User: The target is quinol monooxygenase YgiN from Paraburkholderia.

Target sequence: MKFTVLAAASFAAVALFSNAASAAQSETLAADPVYAVVHVDIEPPKVPDALPALRAFEAQAKQDPAVASIDILQQTGAENHFTLVEVLKSKAAYDAFVSRPYVRTLRETLQPILGGPFDERLHHVMP

Starting nanobody, numbered sequentially: QVQLVETGGGLVQPGGSLRLSCTASGFTFDDYQMTWYRQAPGKQRELVAVISPAGWFTNYTDSVRGRFTISRDNTKNMVYLQMNSLKPEDTAVYYCNVRDLDSWGQGTQVTVSS

The two are predicted to dock like this:
């Protein structure tokens, strides 16, 4: 009769262990993301030519497992200026992302219609 | 303290080549886009080339495209400018720069003259 009570305690310990594993996995998924903030300056008359490429890039980035989120911002009052806010899950995810063919395609497509060079700055969340 | 030191300038004949180097210190080099600028006497400083933090993406001003190649080595904190088919109009002081930190080196003189 003594060993039946120990079996119940062992079951409760397993449940606590499962909760600890979930918390550990959650912390791993919240590891240090990389914010790649890219300013894109398009020659003003070329803005209509840029929009399809930016939309295609955004659609592909939203499906990319390396990308936590993406926003393509168009500047109010200066519609030829865009900011790409690209959140990558880690530094390794960033390295994979910048090697993607669709990312290179965006840069190659936009390059001849830029009003100035791309301005890419990497960030981490302030501790 | 951020420091940028350019080397590799010199006197070269038209059609010649030079390779510029920039040694960077005092910041996390692979987090920053790097640029080369040049300034001819009496002219404004102009952008020449840019390279993304990981080195995958480059861009050039039109007058040097196809002749100059920017590259970087993030293990050595170095950025390079390979200059081929040099022309007299390439004569300038060349600077490497981290625009986000508003930091410049002393520059290196490139003179293209027969």
């Amino acid at each position: 009769m003594k060993f039946t009570v120990l079996a119940a305690a062992s079951f409760a310990a397993v449940a606590l262990f499962s909760n600890a594993a979930s918390a550990a996995q959650s912390e791993t998924l919240a590891a240090d993301p990389v914010y790649a903030v890219v300013h894109v300056d398009i020659e003003p008359p070329k803005v209509p030519d840029a929009l399809p490429a930016l939309r295609a890039f955004e659609a592909q980035a939203k499906q990319d497992p390396a990308v936590a989120s993406i926003d393509i911002l168009q500047q109010t009052g200066a519609e030829n200026h865009f900011t790409l806010v690209e959140v990558l899950k880690s530094k390794a995810a960033y390295d994979a992302f910048v090697s993607r063919p669709y990312v290179r395609t965006l840069r190659e497509t936009l390059q001849p219609i830029l009003g100035g060079p791309f301005d890419e700055r990497l960030h981490h969340v302030m501790p | 303290q951020v420091q940028l030191v350019e080397t590799g300038g010199g006197l070269v004949q038209p059609g010649g080549s030079l390779r510029l180097s920039c040694t960077a210190s005092g910041f996390t080099f692979d987090d920053y886009q790097m640029t080369w600028y040049r300034q001819a006497p009496g002219k404004q400083r102009e952008l020449v080339a840019v390279i993304s933090p990981a080195g995958w993406f480059t861009n050039y001003t039109d007058s040097v495209r196809g002749r100059f190649t920017i590259s970087r080595d993030n293990t050595k904190n170095m950025v390079y400018l390979q200059m081929n088919s040099l022309k007299p109009e390439d004569t300038a002081v060349y600077y490497c720069n981290v625009r986000d930190l508003d930091s410049w080196g002393q520059g290196t003189q490139v003179t293209v003259s027969s």

Model: All structures and binding effects here are computed rather than measured, so they may be mistaken.

User: The first round changes the binder's proline 53 to alanine, in CDR2. True or false: predicted binding falls below that of the starting parent.

Model: True, it is predicted to bind less well. Pro53 rests against the target's strand residues Glu120 and Leu122, while the alanine variant cannot be placed reliably. Proline's ring may both fill this spot and hold the loop in shape. The parent stays.

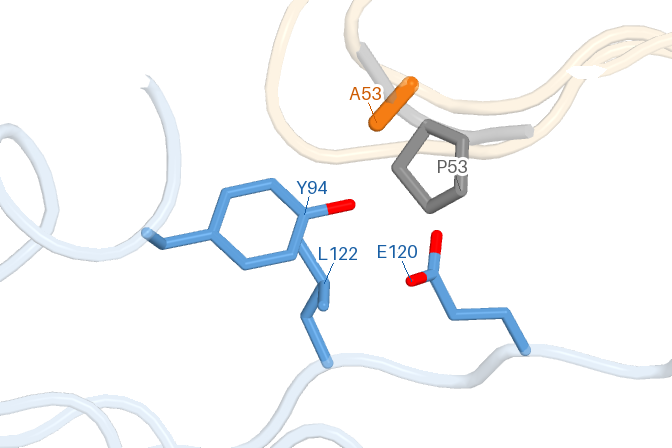
Proline 53 to alanine near target Tyr94, Glu120 and Leu122, with the old side chain gray, the new one orange and target residues blue. Only one of the repeated predictions is pictured each time, with dashes for its possible hydrogen bonds; the discussion ignores those that don't recur across predictions.

User: Do serine 52 to asparagine, alanine 54 to serine and phenylalanine 57 to tyrosine, all in CDR2, strengthen or weaken binding?

Model: They are predicted to weaken it, and are dropped. In the parent, Ser52 and Ala54 only graze the target, while Phe57 lies against its helical residues Val98, Val103 and Arg107. Tyrosine's hydroxyl might fit poorly there, but the variant's pose is uncertain and no single substitution can be blamed.

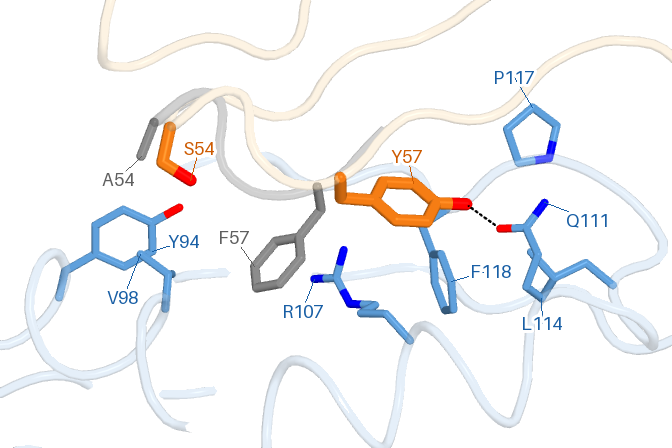
Phenylalanine 57 to tyrosine and alanine 54 to serine, with target Tyr94, Val98, Arg107 and Phe118.

User: Is the variant with arginine 99 to glutamine, in CDR3, a stronger binder?

Model: Yes, it is predicted to be stronger. Arg99 has no lasting contact with the target, whereas Gln99 settles against the target's Arg121. Removing a positive charge near that arginine plausibly eases repulsion. This becomes the parent.

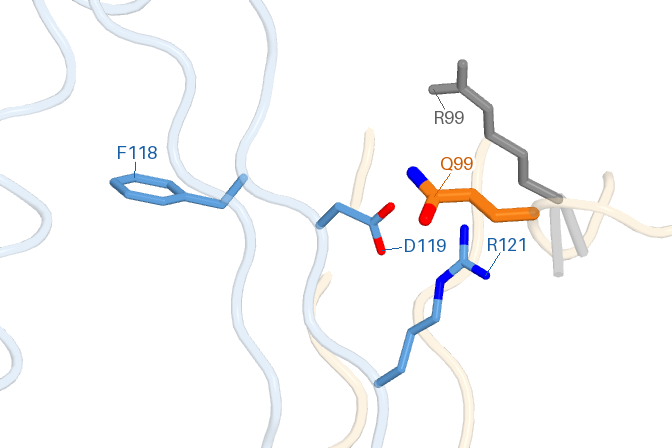
Arginine 99 to glutamine beside target Phe118, Asp119 and Arg121.

User: True or false: with aspartate 31 to glutamate in CDR1 and aspartate 100 to tyrosine in CDR3, the binder falls behind the parent.

Model: False; it is predicted to bind about as well. Glu31 still touches the target's Leu122 and gains a hydrogen bond to His124, but loses Asp31's backbone hydrogen bond with Leu122. Tyr100 leans on the target's Arg121 where Asp100 forms a salt bridge, and the binder's Phe57 loses a contact with Arg104. Gains and losses may cancel, and the parent stays.

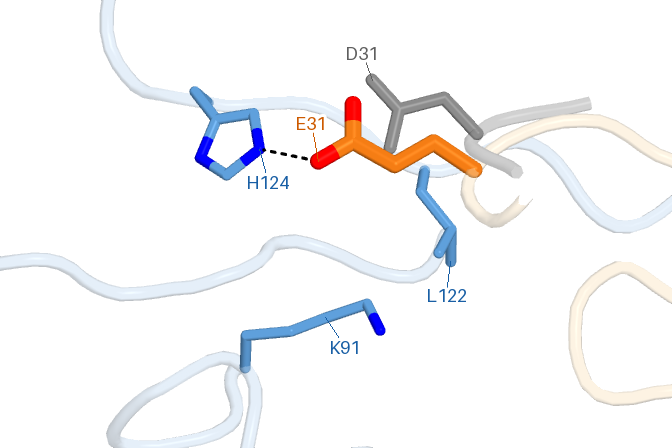
Aspartate 31 to glutamate near target Lys91, Leu122 and His124.

User: Which way does binding move with aspartate 30 to glutamine, phenylalanine 57 to glutamate and asparagine 59 to leucine?

Model: It is predicted to weaken sharply, so none is kept. No dependable pose emerges, but the new side chains give up the charge for Asp30's salt bridge with the target's Lys91, Phe57's ring against the helix, and the amide for Asn59's hydrogen bond to Gln111. Any of these could matter.

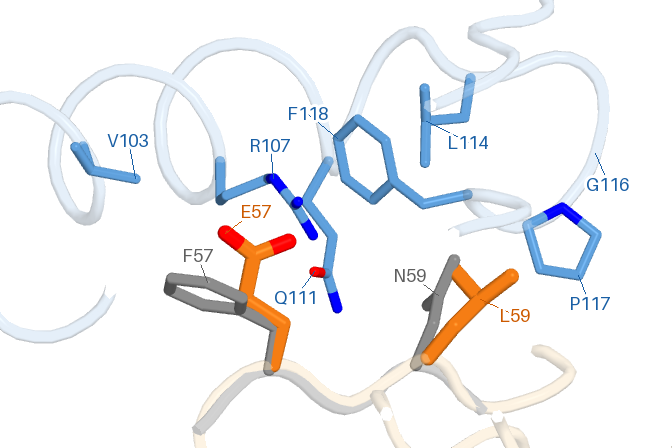
Phenylalanine 57 to glutamate and asparagine 59 to leucine, laid onto the parent's pose near target Val103, Arg107, Gln111 and Pro117.

User: Do aspartate 31 to tryptophan, phenylalanine 57 to isoleucine and glutamine 99 to histidine make a stronger binder?

Model: No, the prediction is a far weaker one, and the parent stays. The parent's Asp31 meets the target's Leu122, Phe57 its helix and Gln99 its Arg121, but the variant's placement is too uncertain to show what replaces those contacts. Branched isoleucine may be a poor stand-in for a flat ring, though this round cannot separate the substitutions.

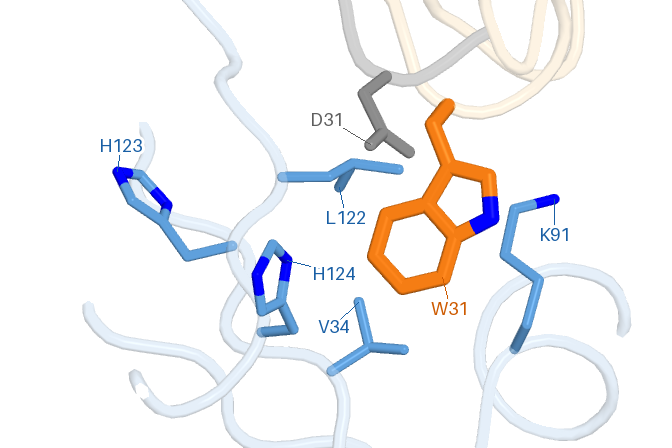
Aspartate 31 to tryptophan with target Val34, Lys91, Leu122, His123 and His124.

User: True or false: with aspartate 31 to tryptophan and asparagine 59 to glutamate, the binder no longer matches the parent's binding.

Model: False; it is predicted to bind far better, and becomes the parent. Where Asp31 meets only Leu122 on the target, Trp31 spreads across Val34, Lys91, Leu122, His123 and His124. Glu59 trades Asn59's hydrogen bond to Gln111 for one to the backbone of Phe118, and touches Pro117 in the same target loop. Broader burial and a backbone anchor could both help. The previous round's loss therefore probably arises at position 57 or 99.

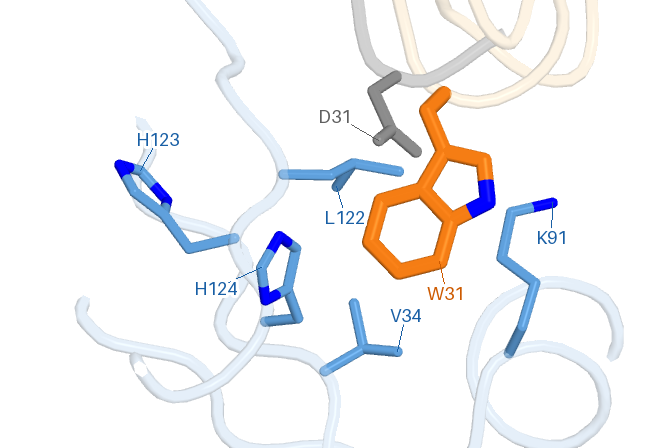
Aspartate 31 to tryptophan among target Val34, Lys91, Leu122, His123 and His124.

User: Do alanine 54 to serine, tryptophan 56 to asparagine and aspartate 100 to serine strengthen or weaken binding?

Model: They are predicted to strengthen it, and all carry forward. Trp56 lies over the target's Val98, Ser99 and Arg104; Asn56 instead hydrogen-bonds to Val98's backbone and, through its own backbone, to Arg104. Ser54, like alanine, only brushes the helix. Ser100 touches the target's Arg121 without the salt bridge, and the framework's Leu47 now reaches Pro117. The new hydrogen bonds may explain the gain, but none of the substitutions is tested alone.

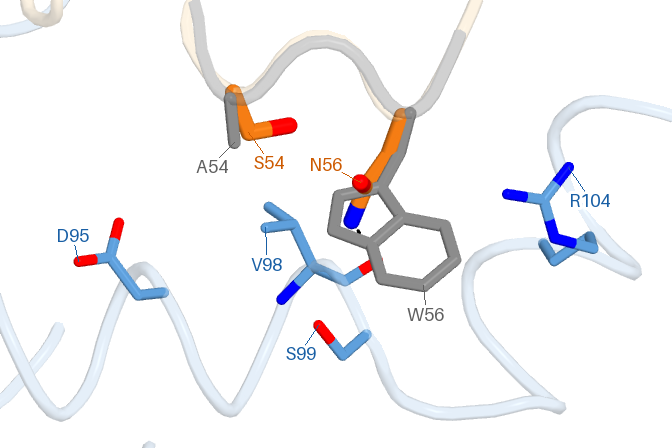
Tryptophan 56 to asparagine and alanine 54 to serine near target Asp95, Val98, Ser99 and Arg104.

User: Is binding stronger with tryptophan 31 to tyrosine, phenylalanine 57 to methionine and glutamate 59 to asparagine?

Model: No, it is predicted to be much weaker. Tyr31 keeps only the target's Lys91 and Leu122. Met57 leaves Val98, Val103 and Arg104 for Leu114 and Phe118, retaining Arg107, and the binder's Asn56 loses its hydrogen bonds. Asn59 bonds to the backbone of Gly116 rather than Phe118. CDR2 seems to slide from the target's helix toward its loop. The parent stays.

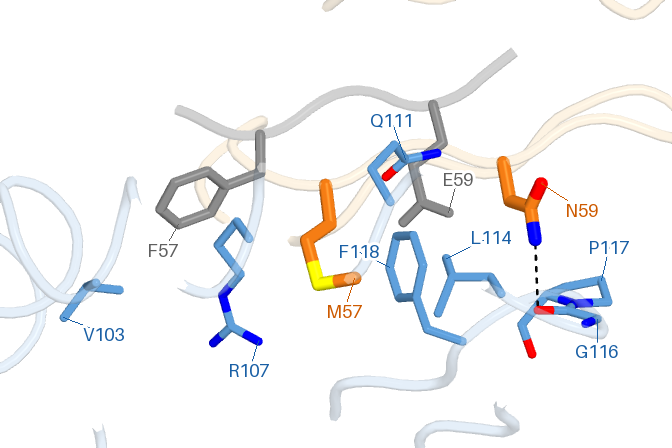
Glutamate 59 to asparagine and phenylalanine 57 to methionine near target Val103, Arg107, Leu114, Gly116 and Phe118.

User: True or false: asparagine 56 to tryptophan with glutamate 59 to asparagine binds less well than the parent.

Model: True, far less well in the prediction, so both are dropped. Trp56 again covers the target's Val98, Ser99 and Arg104 without Asn56's hydrogen bonds. Asn59 returns to Gln111 and still touches Pro117, but lets go of Phe118. Losing bonds to the target's backbone at both sites may be the cost.

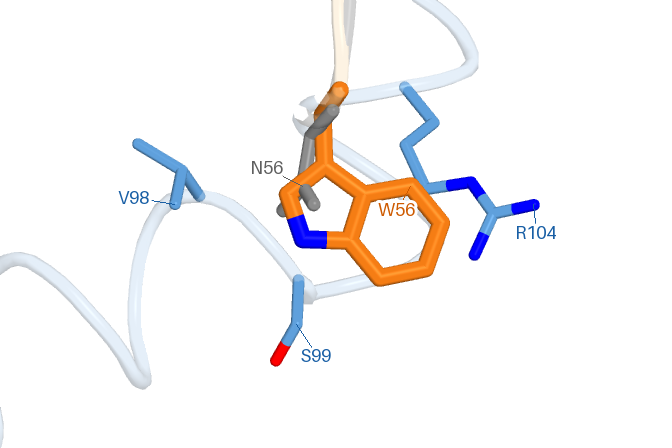
Asparagine 56 to tryptophan beside target Val98, Ser99 and Arg104.

User: Does phenylalanine 57 to methionine alone strengthen or weaken binding?

Model: It is predicted to weaken it, and Phe57 stays. Met57 touches the target's Arg107 and Phe118 but abandons Val98, Val103 and Arg104. The binder's Gln33, Val50 and Ser52 gain contact with Phe118, while Val50 loses Pro117 and Asn56 loses its hydrogen bonds. This suggests that phenylalanine's rigid, nonpolar ring seats CDR2 on the helix, consistent with the losses in variants carrying tyrosine, glutamate or isoleucine here.

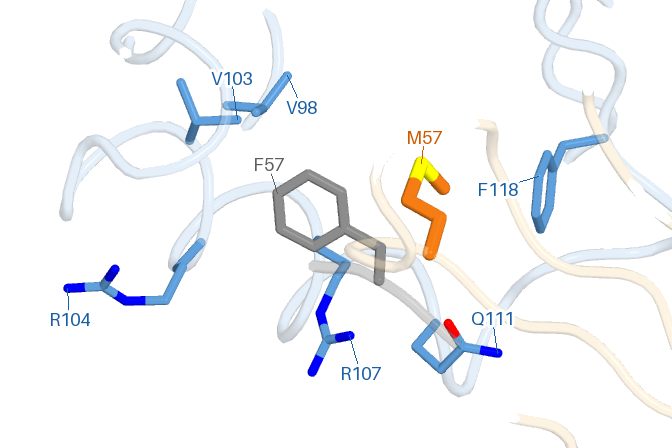
Phenylalanine 57 to methionine among target Val98, Val103, Arg104, Arg107 and Phe118.

User: Is the variant with proline 53 to tyrosine and serine 54 to histidine a stronger binder?

Model: No, it is predicted to be far weaker and is set aside. Pro53 fits against the target's Glu120 and Leu122, with Ser54 skimming Tyr94 and Val98. The variant has no trustworthy pose, so crowding by the larger rings and loss of proline's loop constraint are only possibilities.

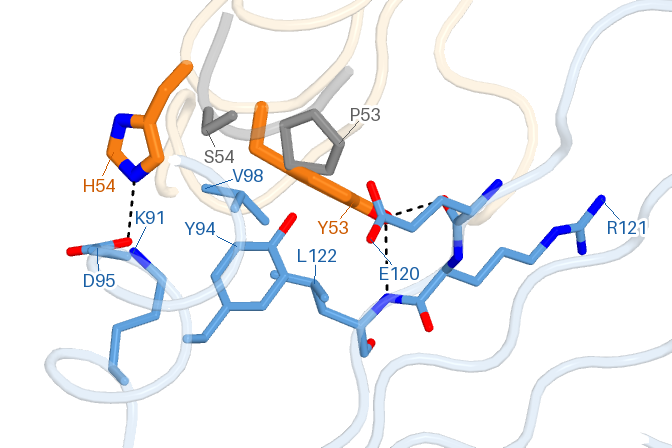
Proline 53 to tyrosine and serine 54 to histidine near target Tyr94, Val98, Glu120 and Leu122.

User: True or false: tryptophan 31 to tyrosine with proline 53 to arginine weakens binding.

Model: True, a large drop is predicted, and the parent stays. Trp31 and Pro53 both contact the target's Leu122, so replacing them with a smaller ring and a long charged chain may disturb a shared patch. The variant's position is too uncertain to confirm that.

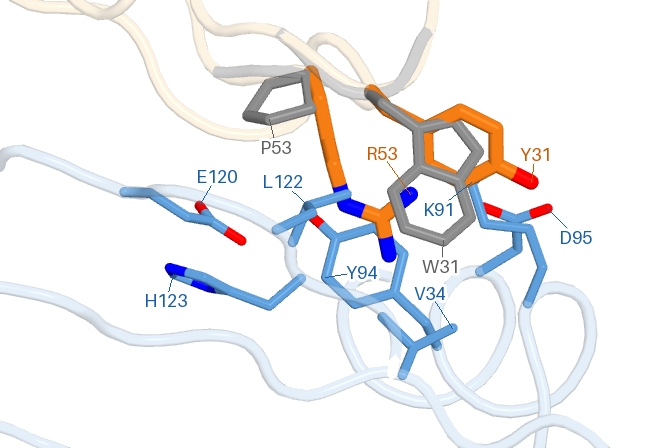
Tryptophan 31 to tyrosine and proline 53 to arginine, laid onto the parent's pose near target Val34, Lys91, Glu120 and Leu122.

User: Do aspartate 30 to leucine, proline 53 to isoleucine and glutamate 59 to leucine strengthen or weaken binding?

Model: They are predicted to weaken it greatly, and none is kept. Leu30 only brushes the target's Lys91, with no salt bridge. Leu59 lies against Gln111 and Pro117, its side chain unable to bond to Phe118's backbone. Ile53 retains proline's partners, Glu120 and Leu122, yet the binder's Trp31 slips off Val34, His123 and His124. Added hydrophobicity apparently cannot make up for these losses.

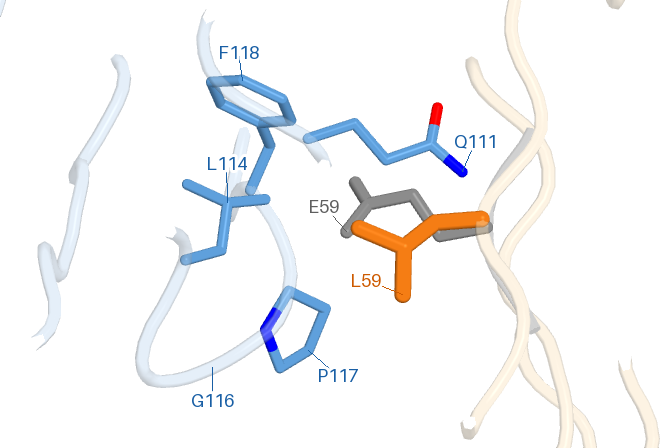
Glutamate 59 to leucine near target Gln111, Leu114, Gly116, Pro117 and Phe118.

User: Do tryptophan 31 to aspartate and glutamate 59 to asparagine give a stronger binder?

Model: No, a far weaker one is predicted, so the parent stays. Asp31 forms a salt bridge with the target's Lys91 but lacks tryptophan's broad coverage. Asn59 touches Gln111 and Pro117 without the hydrogen bond to Phe118. Reversing this pair supports its value, though not how the credit divides.

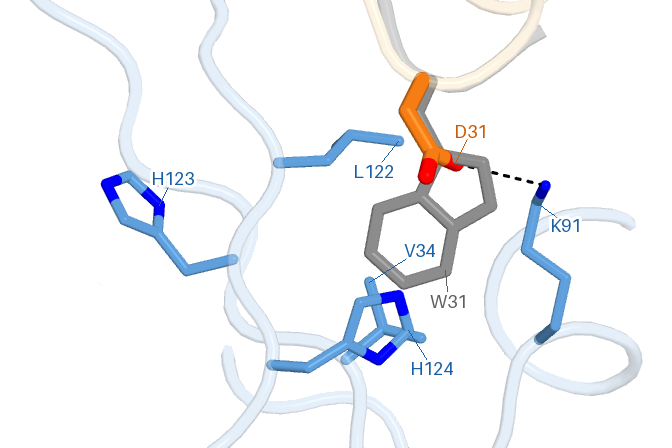
Tryptophan 31 to aspartate with target Val34, Lys91, Leu122, His123 and His124.

User: True or false: with serine 54 to glycine, the binder no longer binds as well as the parent.

Model: False; predicted binding is about the same. Ser54's faint contact with the target's Tyr94 and Val98 disappears, and the binder's Asn56 touches Val98 without bonding to its backbone. Serine seems to add little, and that bond may be dispensable on its own. The parent stays.

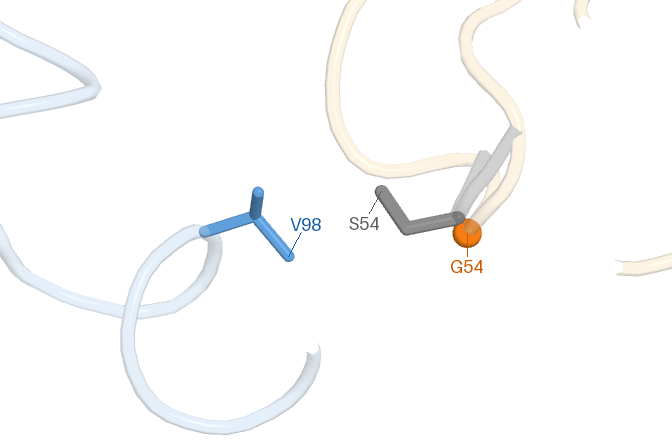
Serine 54 to glycine beside target Val98.

User: Which design is best overall, and what does this target want from a binder?

Model: The best is the parent from round eight, with a confidently modelled interface and far better predicted binding than the start. It carries Trp31, Ser54, Asn56, Glu59, Gln99 and Ser100.

Final sequence: QVQLVETGGGLVQPGGSLRLSCTASGFTFDWYQMTWYRQAPGKQRELVAVISPSGNFTEYTDSVRGRFTISRDNTKNMVYLQMNSLKPEDTAVYYCNVQSLDSWGQGTQVTVSS

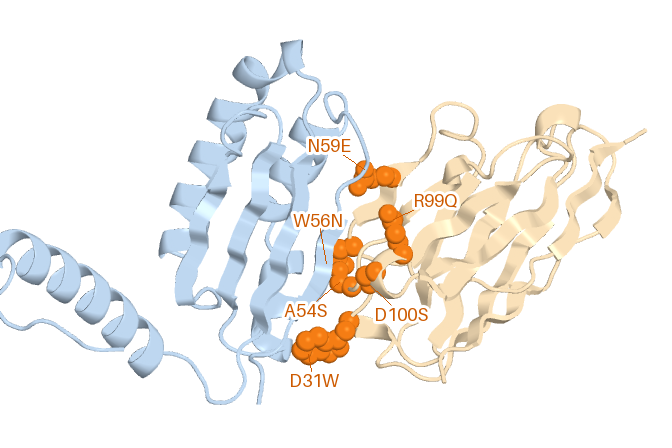
The final complex, with the target pale blue, the binder pale orange and side chains that differ from the start as orange spheres.

The predictions favor a broad tryptophan at binder position 31 over the target's Val34 and Leu122 to His124, proline at 53 against Glu120 and Leu122, and phenylalanine at 57 on the helix. Around these they favor polar partners: Asp30 for the target's Lys91, Asn56 for Val98 and Arg104, and Glu59 for Phe118's backbone. The evidence for positions 30, 31, 56 and 59 comes only from combined substitutions.

Near the target's Arg121, neutral glutamine is preferred to arginine at binder position 99, and position 100 appears not to need a salt bridge. Position 54 tolerates serine or glycine. The predictions argue against replacing Pro53 or Phe57, shrinking Trp31, or trading the acidic side chains at 30 and 59 for hydrophobic ones.